Engineer: The target is a LuxR C-terminal-related transcriptional regulator from Escherichia: MSNEQKTCYIRARIKEHDITAHAWISLSLTDAECDVLELLIKGYTVTQISRFRDRSPKTVSTQKYQIYKKLEIRNDTTFWLDFSLSPYVKIIFMHQNKSVNGVLPLHYK

The starting binder is this nanobody, numbered sequentially along its chain: QLQLVESGGGLVQAGGSMRLSCAASRNIEDYFLGWHRQAPGKQRELVAKIVDDLARYADSVKGRFTISRDNTKNTVYLQMNSLKVEDTAVYYCAALSISTAEEYWGQGTQVTVSS

Predicted structure:
């Protein structure tokens, strides 16, 4: 169960802009990796993630670097750029209250 | 600073349902939130935790309990379904500041499940 890979979908609401980010990861990540990635996207530090997940910071850091390797992310400083450009990631931003004349995705890959 | 007050506990028959509420005195968006429980003679254990819309559960309650939050009411909920006698415990609401790691705890609410 914990070692099963699954397709990872991450939804994050950006309420200040009334926008929802949608990210689809075409690589199989473990359940733990998917959770860590979701929290990284939401801006939590390794220390904060370790506290929430009740795992050592070393364990979370290892999971982070496994994710980085799989998604071709170079380092923390380039995280967002590399994540958005990763061949394994599709990310779009959509208006929270879609209508017939809804806004097209602001950031389409 | 942050005050947490649990409510909704009481007596319920096995197989029944109950919803616990935890009212916070301040905005809850800056906290990791959770429910813990302590049965007589046992150590306090994590039941459920939530940050943003990511929720995780102890194995013993998966599929039966649901944690949720309403940021507009500064309230955390625990919906408990298919209750078992083993779920009898004092249930505590807990918050961990994301920025400072300071812990806050409610006074607890008793849940008693009778057969």
């Amino acid at each position: 169960m914990s070692n099963e890979q699954k397709t990872c979908y991450i939804r994050a609401r950006i309420k200040e802009h009334d926008i929802t980010a949608h990210a689809w990861i075409s690589l199989s990540l473990t359940d733990a990796e998917c959770d860590v990635l979701e929290l990284l996207i939401k801006g939590y530090t390794v220390t904060q993630i370790s506290r929430f997940r009740d795992r050592s910071p070393k364990t979370v850091s290892t999971q982070k670097y496994q994710i980085y390797k799989k998604l071709e992310i170079r380092n923390d400083t380039t995280f967002w750029l590399d994540f958005s450009l990763s061949p394994y990631v599709k990310i779009i931003f959509m208006h929270q209250n879609k209508s017939v004349n809804g806004v097209l995705p602001l950031h389409y890959k | 600073q942050l005050q947490l007050v649990e409510s909704g506990g009481g007596l319920v028959q096995a197989g029944g349902s109950m919803r616990l509420s935890c009212a916070a005195s301040r905005n809850i968006e800056d906290y990791f939130l959770g429910w813990h429980r302590q049965a007589p003679g046992k150590q306090r254990e994590l039941v459920a935790k939530i940050v943003d819309d990511l929720a995780r559960y102890a194995d013993s309650v998966k599929g039966r309990f649901t944690i949720s939050r309403d940021n507009t009411k500064n309230t955390v909920y625990l919906q408990m379904n298919s209750l078992k006698v083993e779920d009898t415990a004092v249930y505590y609401c807990a918050a961990l500041s994301i920025s400072t790691a300071e812990e806050y705890w409610g006074q607890g609410t008793q849940v008693t499940v009778s057969s």

Analyst: All the structures and outcomes here are computed predictions, untested by experiment.

Engineer: I'm thinking about arginine 56 to glutamine in the binder's CDR2 loop. The arginine forms a salt bridge with target Asp35. Worth it?

Analyst: Probably not; binding is predicted to fall sharply. The variant has no reliable docked position, so its contacts are unknown, but a neutral glutamine cannot replace a charge pair. The starting design remains our reference.

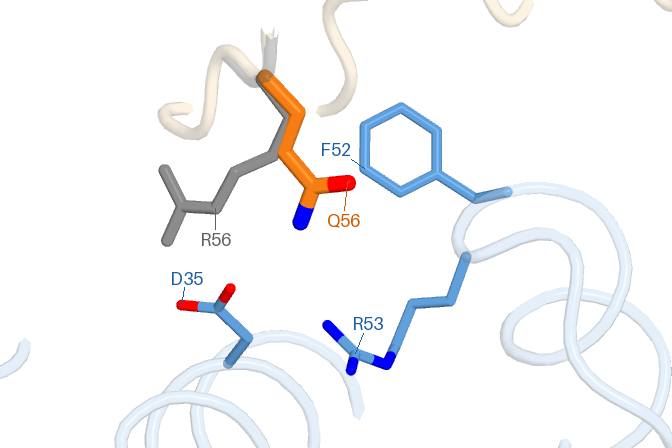
Arginine 56 to glutamine, laid onto the reference pose, with the old side chain gray, the new one orange and target Asp35, Phe52 and Arg53 blue. The close-ups each come from a single predicted structure, whose polar contacts are dashed; only those that persist from model to model count as bonds in the text.

Engineer: Take aspartate 52 to serine together with arginine 56 to lysine. In CDR2, the aspartate packs against target Lys42 and pairs with its charge, while the arginine bridges to target Asp35. Stronger binder, weaker binder, or no change?

Analyst: Weaker, by prediction, and its placement is uncertain. Serine removes a charge, and lysine keeps one in a different geometry. Either mutation could be responsible.

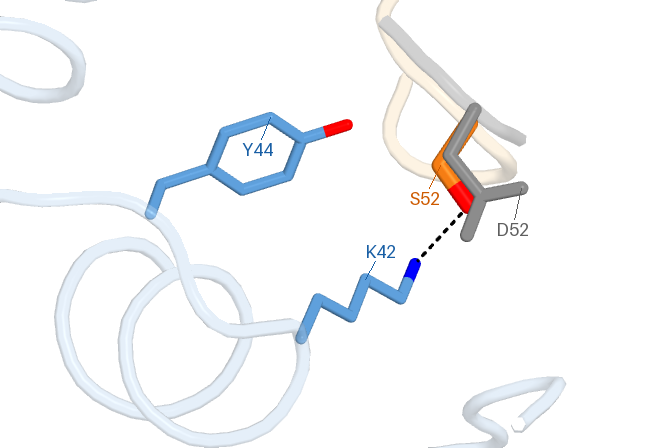
Aspartate 52 to serine, with target Lys42 and Tyr44.

Engineer: Is aspartate 52 to leucine, at that same contact with target Lys42, predicted to strengthen or weaken binding?

Analyst: It is predicted to weaken it greatly, with no dependable pose. Leucine branches much as aspartate does, but probably leaves the lysine's charge less well compensated.

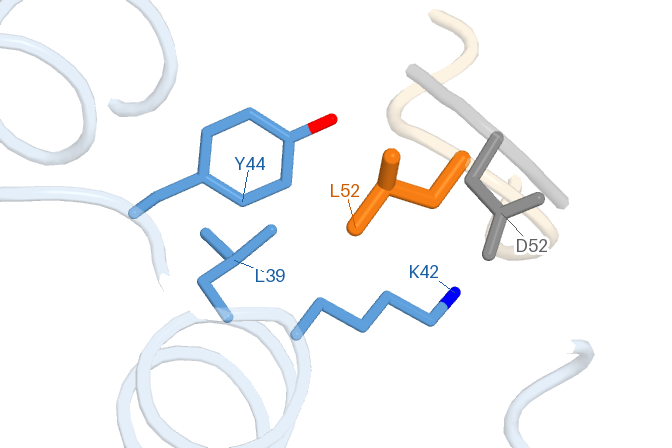
Aspartate 52 to leucine, with target Leu39, Lys42 and Tyr44.

Engineer: How would you describe the impact of arginine 56 to histidine, at the salt bridge with target Asp35?

Analyst: Strongly negative, the prediction suggests. The complex is too uncertain to read, though histidine is shorter and mostly uncharged at neutral pH, so it may lack both the reach and the attraction.

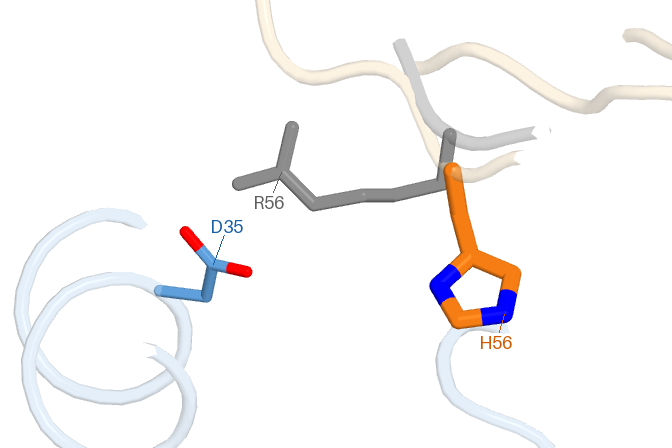
Arginine 56 to histidine, with target Asp35.

Engineer: Consider leucine 54 to valine with serine 99 to aspartate. The CDR2 leucine nestles among target Asp35, Glu38, Leu39 and Phe52; the CDR3 serine has no consistent partner. The effect on binding?

Analyst: Negative, and the predicted loss is large. No clear binding mode emerges. The shorter valine may underfill the leucine's site, but its effect can't be separated from that of the added charge.

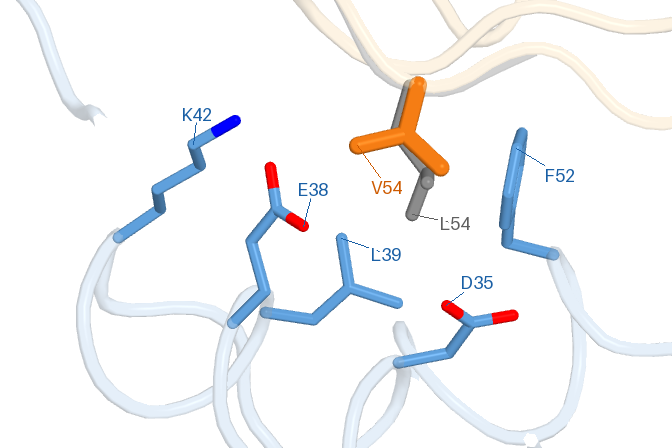
Leucine 54 to valine, laid onto the reference pose, with target Asp35, Glu38, Leu39, Lys42 and Phe52.

Engineer: Is aspartate 52 to glutamate neutral as far as binding goes? The aspartate still pairs with target Lys42.

Analyst: No, it's predicted to be beneficial, and this variant becomes the reference. Glu52 lies against target Tyr44 and hydrogen-bonds to it, in place of the lysine contacts. One extra methylene apparently brings the tyrosine within reach while keeping the negative charge.

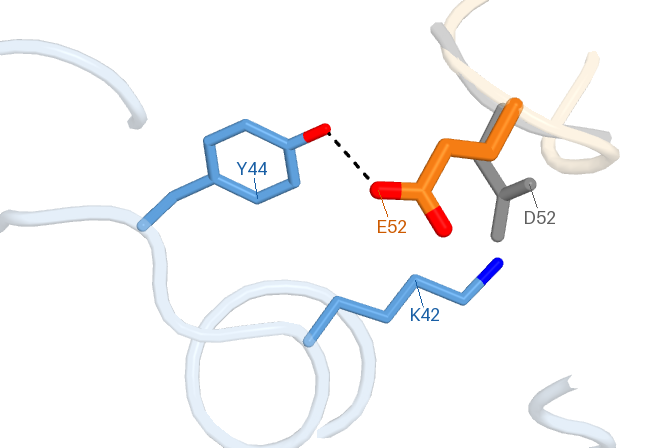
Aspartate 52 to glutamate, with target Lys42 and Tyr44.

Engineer: I'm considering glutamate 29 to aspartate in CDR1, plus isoleucine 50 to phenylalanine in CDR2. The glutamate forms a salt bridge with target Lys15, and the isoleucine just grazes target Phe52. Worth it?

Analyst: Probably not; a steep drop in binding is predicted, without a trustworthy pose. The shorter acid might miss the lysine, or the bulky ring might disturb CDR2. This pair doesn't tell us which.

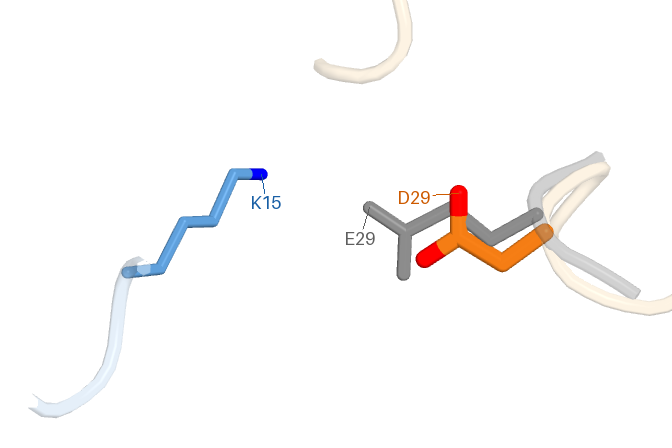
Glutamate 29 to aspartate, laid onto the reference pose, with target Lys15.

Engineer: In CDR1, the binder's Phe32 rests against target Tyr44, Gln48 and Phe52. Sort phenylalanine 32 to serine into a bin: stronger, weaker, or no change.

Analyst: Much weaker, as modelled. The variant can't be placed reliably, but a small polar side chain would presumably leave a gap where the ring meets the target's aromatic residues.

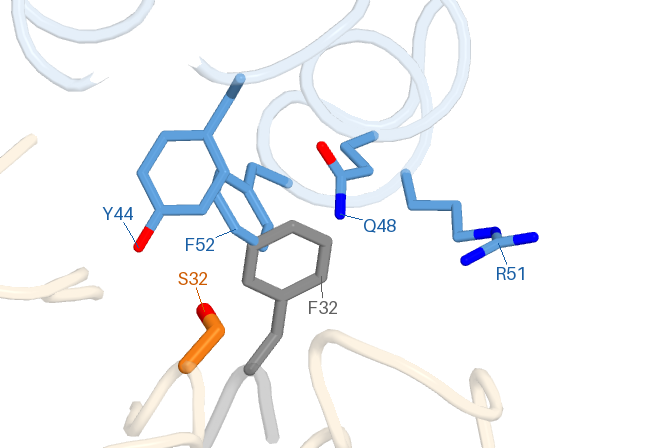
Phenylalanine 32 to serine, with target Tyr44, Gln48, Arg51 and Phe52.

Engineer: And phenylalanine 32 to isoleucine, against the same patch? Does that strengthen or weaken binding?

Analyst: It is predicted to weaken it severely, again with no settled pose. Taken with the serine result, this suggests that hydrophobicity alone is insufficient and that the ring's size or flat shape matters.

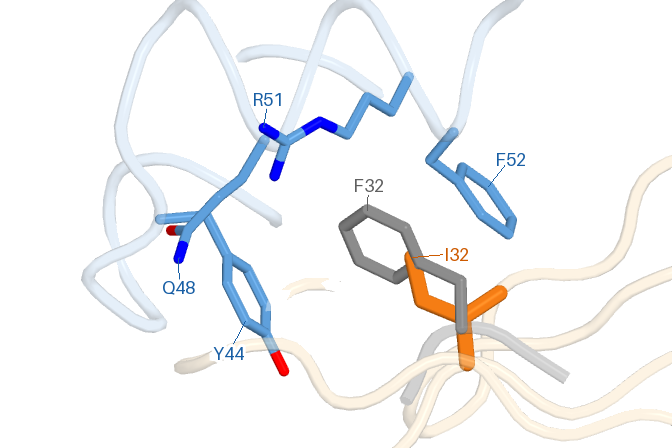
Phenylalanine 32 to isoleucine, with target Tyr44, Gln48, Arg51 and Phe52.

Engineer: How would you describe isoleucine 98 to phenylalanine? This CDR3 residue packs against target Tyr44 and Gln48, and its backbone hydrogen-bonds to that glutamine.

Analyst: Very negative for predicted binding. There is no credible complex to inspect. The larger, rigid ring may not fit the isoleucine's space, and could pull the backbone away from its partner.

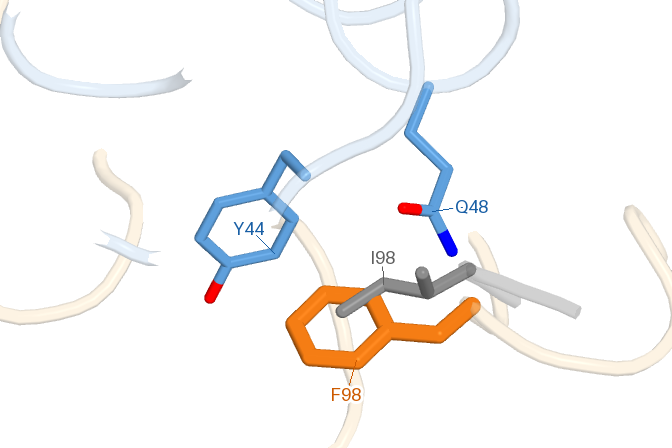
Isoleucine 98 to phenylalanine, with target Tyr44 and Gln48.

Engineer: In the reference, the binder's Arg56 both leans on target Asp35 and pairs with its charge. What does arginine 56 to tyrosine do for binding?

Analyst: Negative, heavily so in the prediction, and the docking is unresolved. Tyrosine offers bulk and a hydrogen-bond donor, which seem to be poor substitutes for a long, flexible cation.

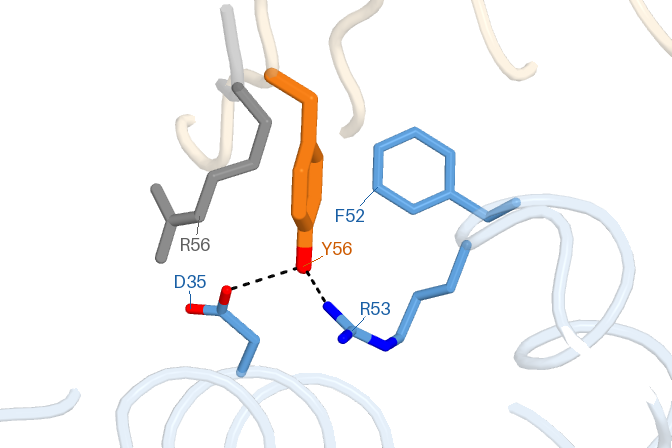
Arginine 56 to tyrosine, with target Asp35, Phe52 and Arg53.

Engineer: Is serine 99 to phenylalanine with alanine 101 to glycine a neutral change? Both are in CDR3, where the serine has no lasting target contact and the alanine sits against target Arg51.

Analyst: No, it's expected to be beneficial, and both mutations join the reference. Gly101 only brushes target Arg51, while the backbones of binder Ile98 and Phe99 now hydrogen-bond to that arginine. Ile98 gives up its bond to target Gln48. The binder's Phe32 trades packing against target Tyr44 for Arg51, and its Glu52 gains contact with target Lys42. The loop seems to resettle around the arginine, though this variant alone can't apportion the credit.

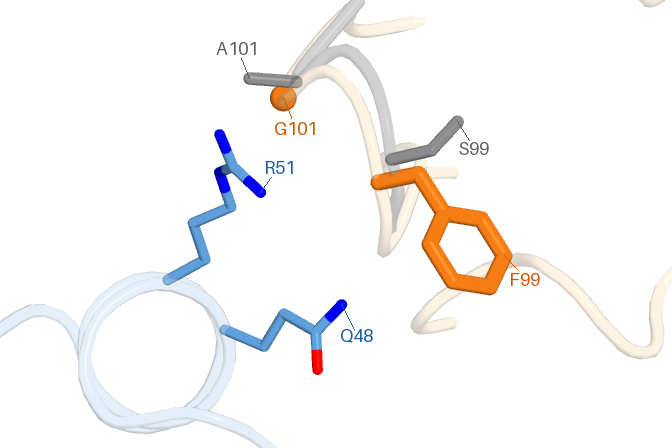
Serine 99 to phenylalanine and alanine 101 to glycine, with target Gln48 and Arg51.

Engineer: What about glycine 101 to alanine, keeping Phe99? The glycine makes only glancing contact with target Arg51. Worth it?

Analyst: Probably not; binding is predicted to fall. Alanine packs against the arginine again, but the backbone hydrogen bond from Phe99 disappears. So glycine contributes in this setting, perhaps by giving the loop the room or flexibility to make that bond.

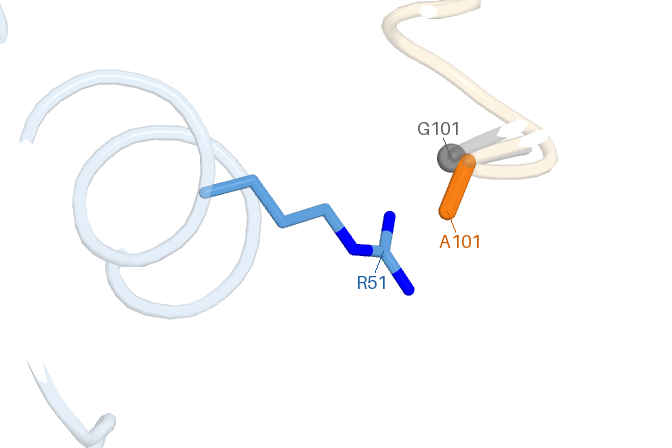
Glycine 101 to alanine, with target Arg51.

Engineer: On this reference, where would you put arginine 56 to histidine: stronger, weaker, or no change? The arginine still bridges to target Asp35.

Analyst: Weaker, according to the prediction. His56 holds no persistent contact with the target, which supports the idea that this position needs length and charge.

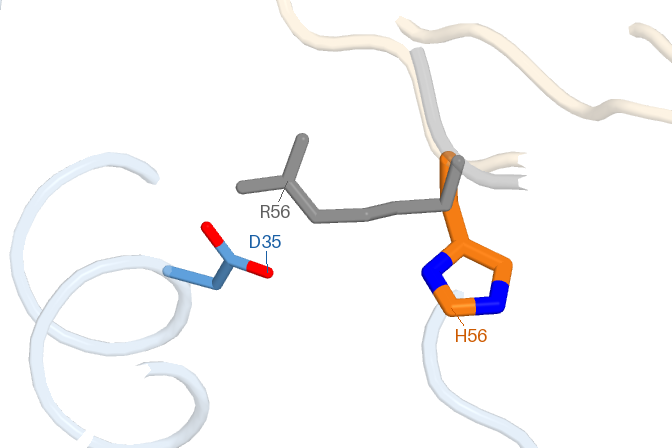
Arginine 56 to histidine, with target Asp35.

Engineer: Is serine 97 to aspartate predicted to strengthen or weaken binding? This CDR3 serine hardly meets target Arg51.

Analyst: Neither; predicted binding stays about the same, and the reference keeps serine. The aspartate's contact is just as marginal, so its charge is probably not placed to pair with the arginine.

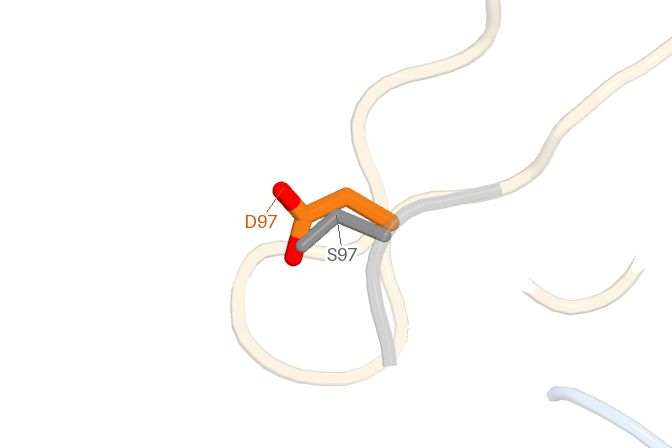
Serine 97 to aspartate, with no target residue near enough to draw.

Engineer: How would you describe the impact of leucine 96 to glutamate? The leucine, also in CDR3, lies against target Arg51.

Analyst: Positive, by prediction, making this the new reference. Glu96 keeps the packing and adds a salt bridge to the arginine, a likely source of the gain. Elsewhere, binder Lys49 gains a hydrogen bond to that arginine's backbone and a salt bridge with target Asp54, and binder Leu54 picks up contact with target Asp35. There are losses too: the binder's Phe32 no longer packs against target Arg51, its Phe99 loses the backbone bond there, and its Arg56 no longer bridges to target Asp35.

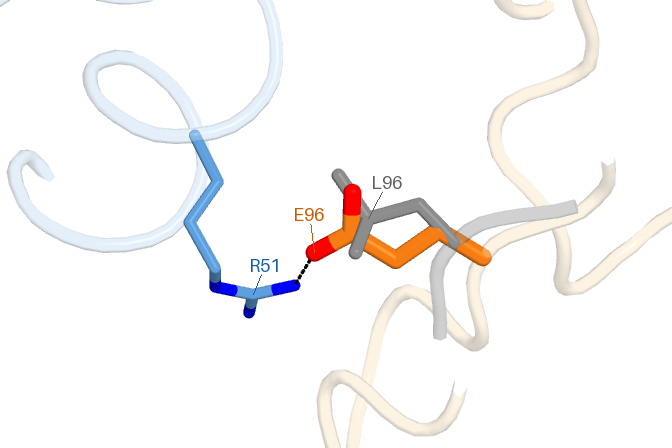
Leucine 96 to glutamate, with target Arg51.

Engineer: The binder's Ser97 now hydrogen-bonds to target Arg51 through its backbone. What's the effect of serine 97 to aspartate here?

Analyst: Neutral, as computed, so serine stays. Aspartate makes the same bond, presumably because a backbone contact depends little on which of these side chains is attached.

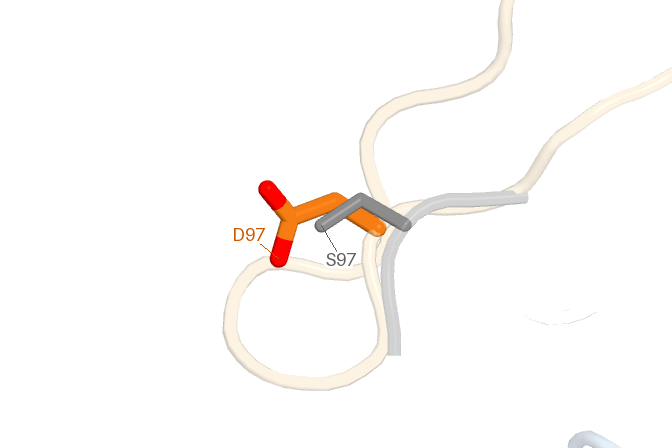
Serine 97 to aspartate, with no target residue close enough to show.

Engineer: Is aspartate 53 to tryptophan neutral for binding? This CDR2 aspartate forms salt bridges with target Arg11 and Lys42, and sits near the like charge of target Glu38.

Analyst: No, it's predicted to be detrimental. Tryptophan spreads over target Arg11, Ala12 and Thr20, but the salt bridges go, and binder Glu52 stops packing against target Tyr44. The new surface and any relief from repulsion apparently don't cover those losses.

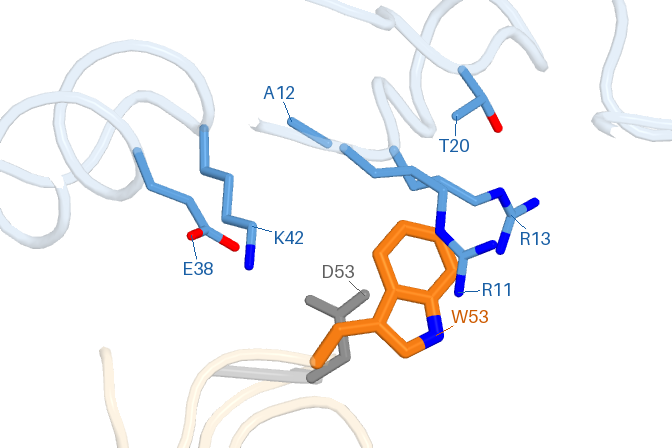
Aspartate 53 to tryptophan, with target Arg11, Ala12, Arg13, Thr20, Glu38 and Lys42.

Engineer: Which design comes out best overall?

Analyst: The one carrying aspartate 52 to glutamate, leucine 96 to glutamate, serine 99 to phenylalanine and alanine 101 to glycine. It is predicted to bind far better than the start, with a confidently modelled interface: QLQLVESGGGLVQAGGSMRLSCAASRNIEDYFLGWHRQAPGKQRELVAKIVEDLARYADSVKGRFTISRDNTKNTVYLQMNSLKVEDTAVYYCAAESIFTGEEYWGQGTQVTVSS

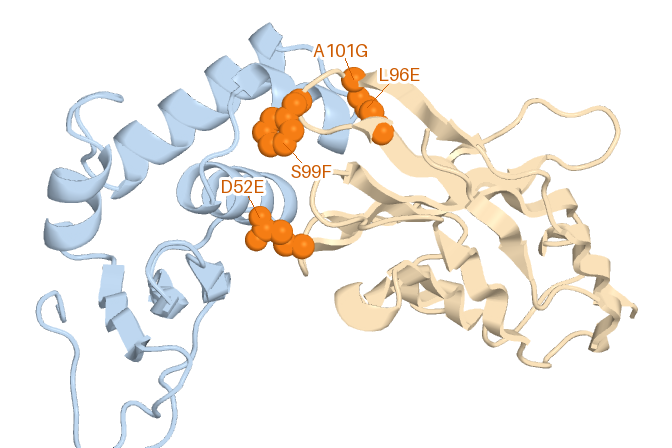
The whole final complex, with the target pale blue, the binder pale orange and the side chains that differ from the start as orange spheres.

Engineer: So what does this target want from a binder?

Analyst: The predictions favor acids placed to reach the target's basic residues: binder Glu52 at Lys42 and the nearby Tyr44, Asp53 at Arg11 and Lys42, and Glu96 at Arg51. Binder Glu29 also pairs with target Lys15, though no variant isolates its value. Placement seems essential, since an acid at binder position 97 adds nothing.

They also favor closely fitted hydrophobic groups on the target's Tyr44, Gln48 and Phe52 patch, with an aromatic ring at binder position 32 and isoleucine at 98. The binder's Val51 and Leu54 extend that packing. Glycine is preferred to alanine at 101, while the separate worth of Phe99 is unknown.

At binder position 56, they favor arginine. In the final model it joins binder Lys49 in pairing with target Asp54 and bonding to the neighboring backbone, so its reach and charge may matter more than any single partner.

The mutations to avoid, on these predictions, are those that replace that arginine, remove the charge at 52 or 53, take away the ring at 32, or put a bulky ring at 98.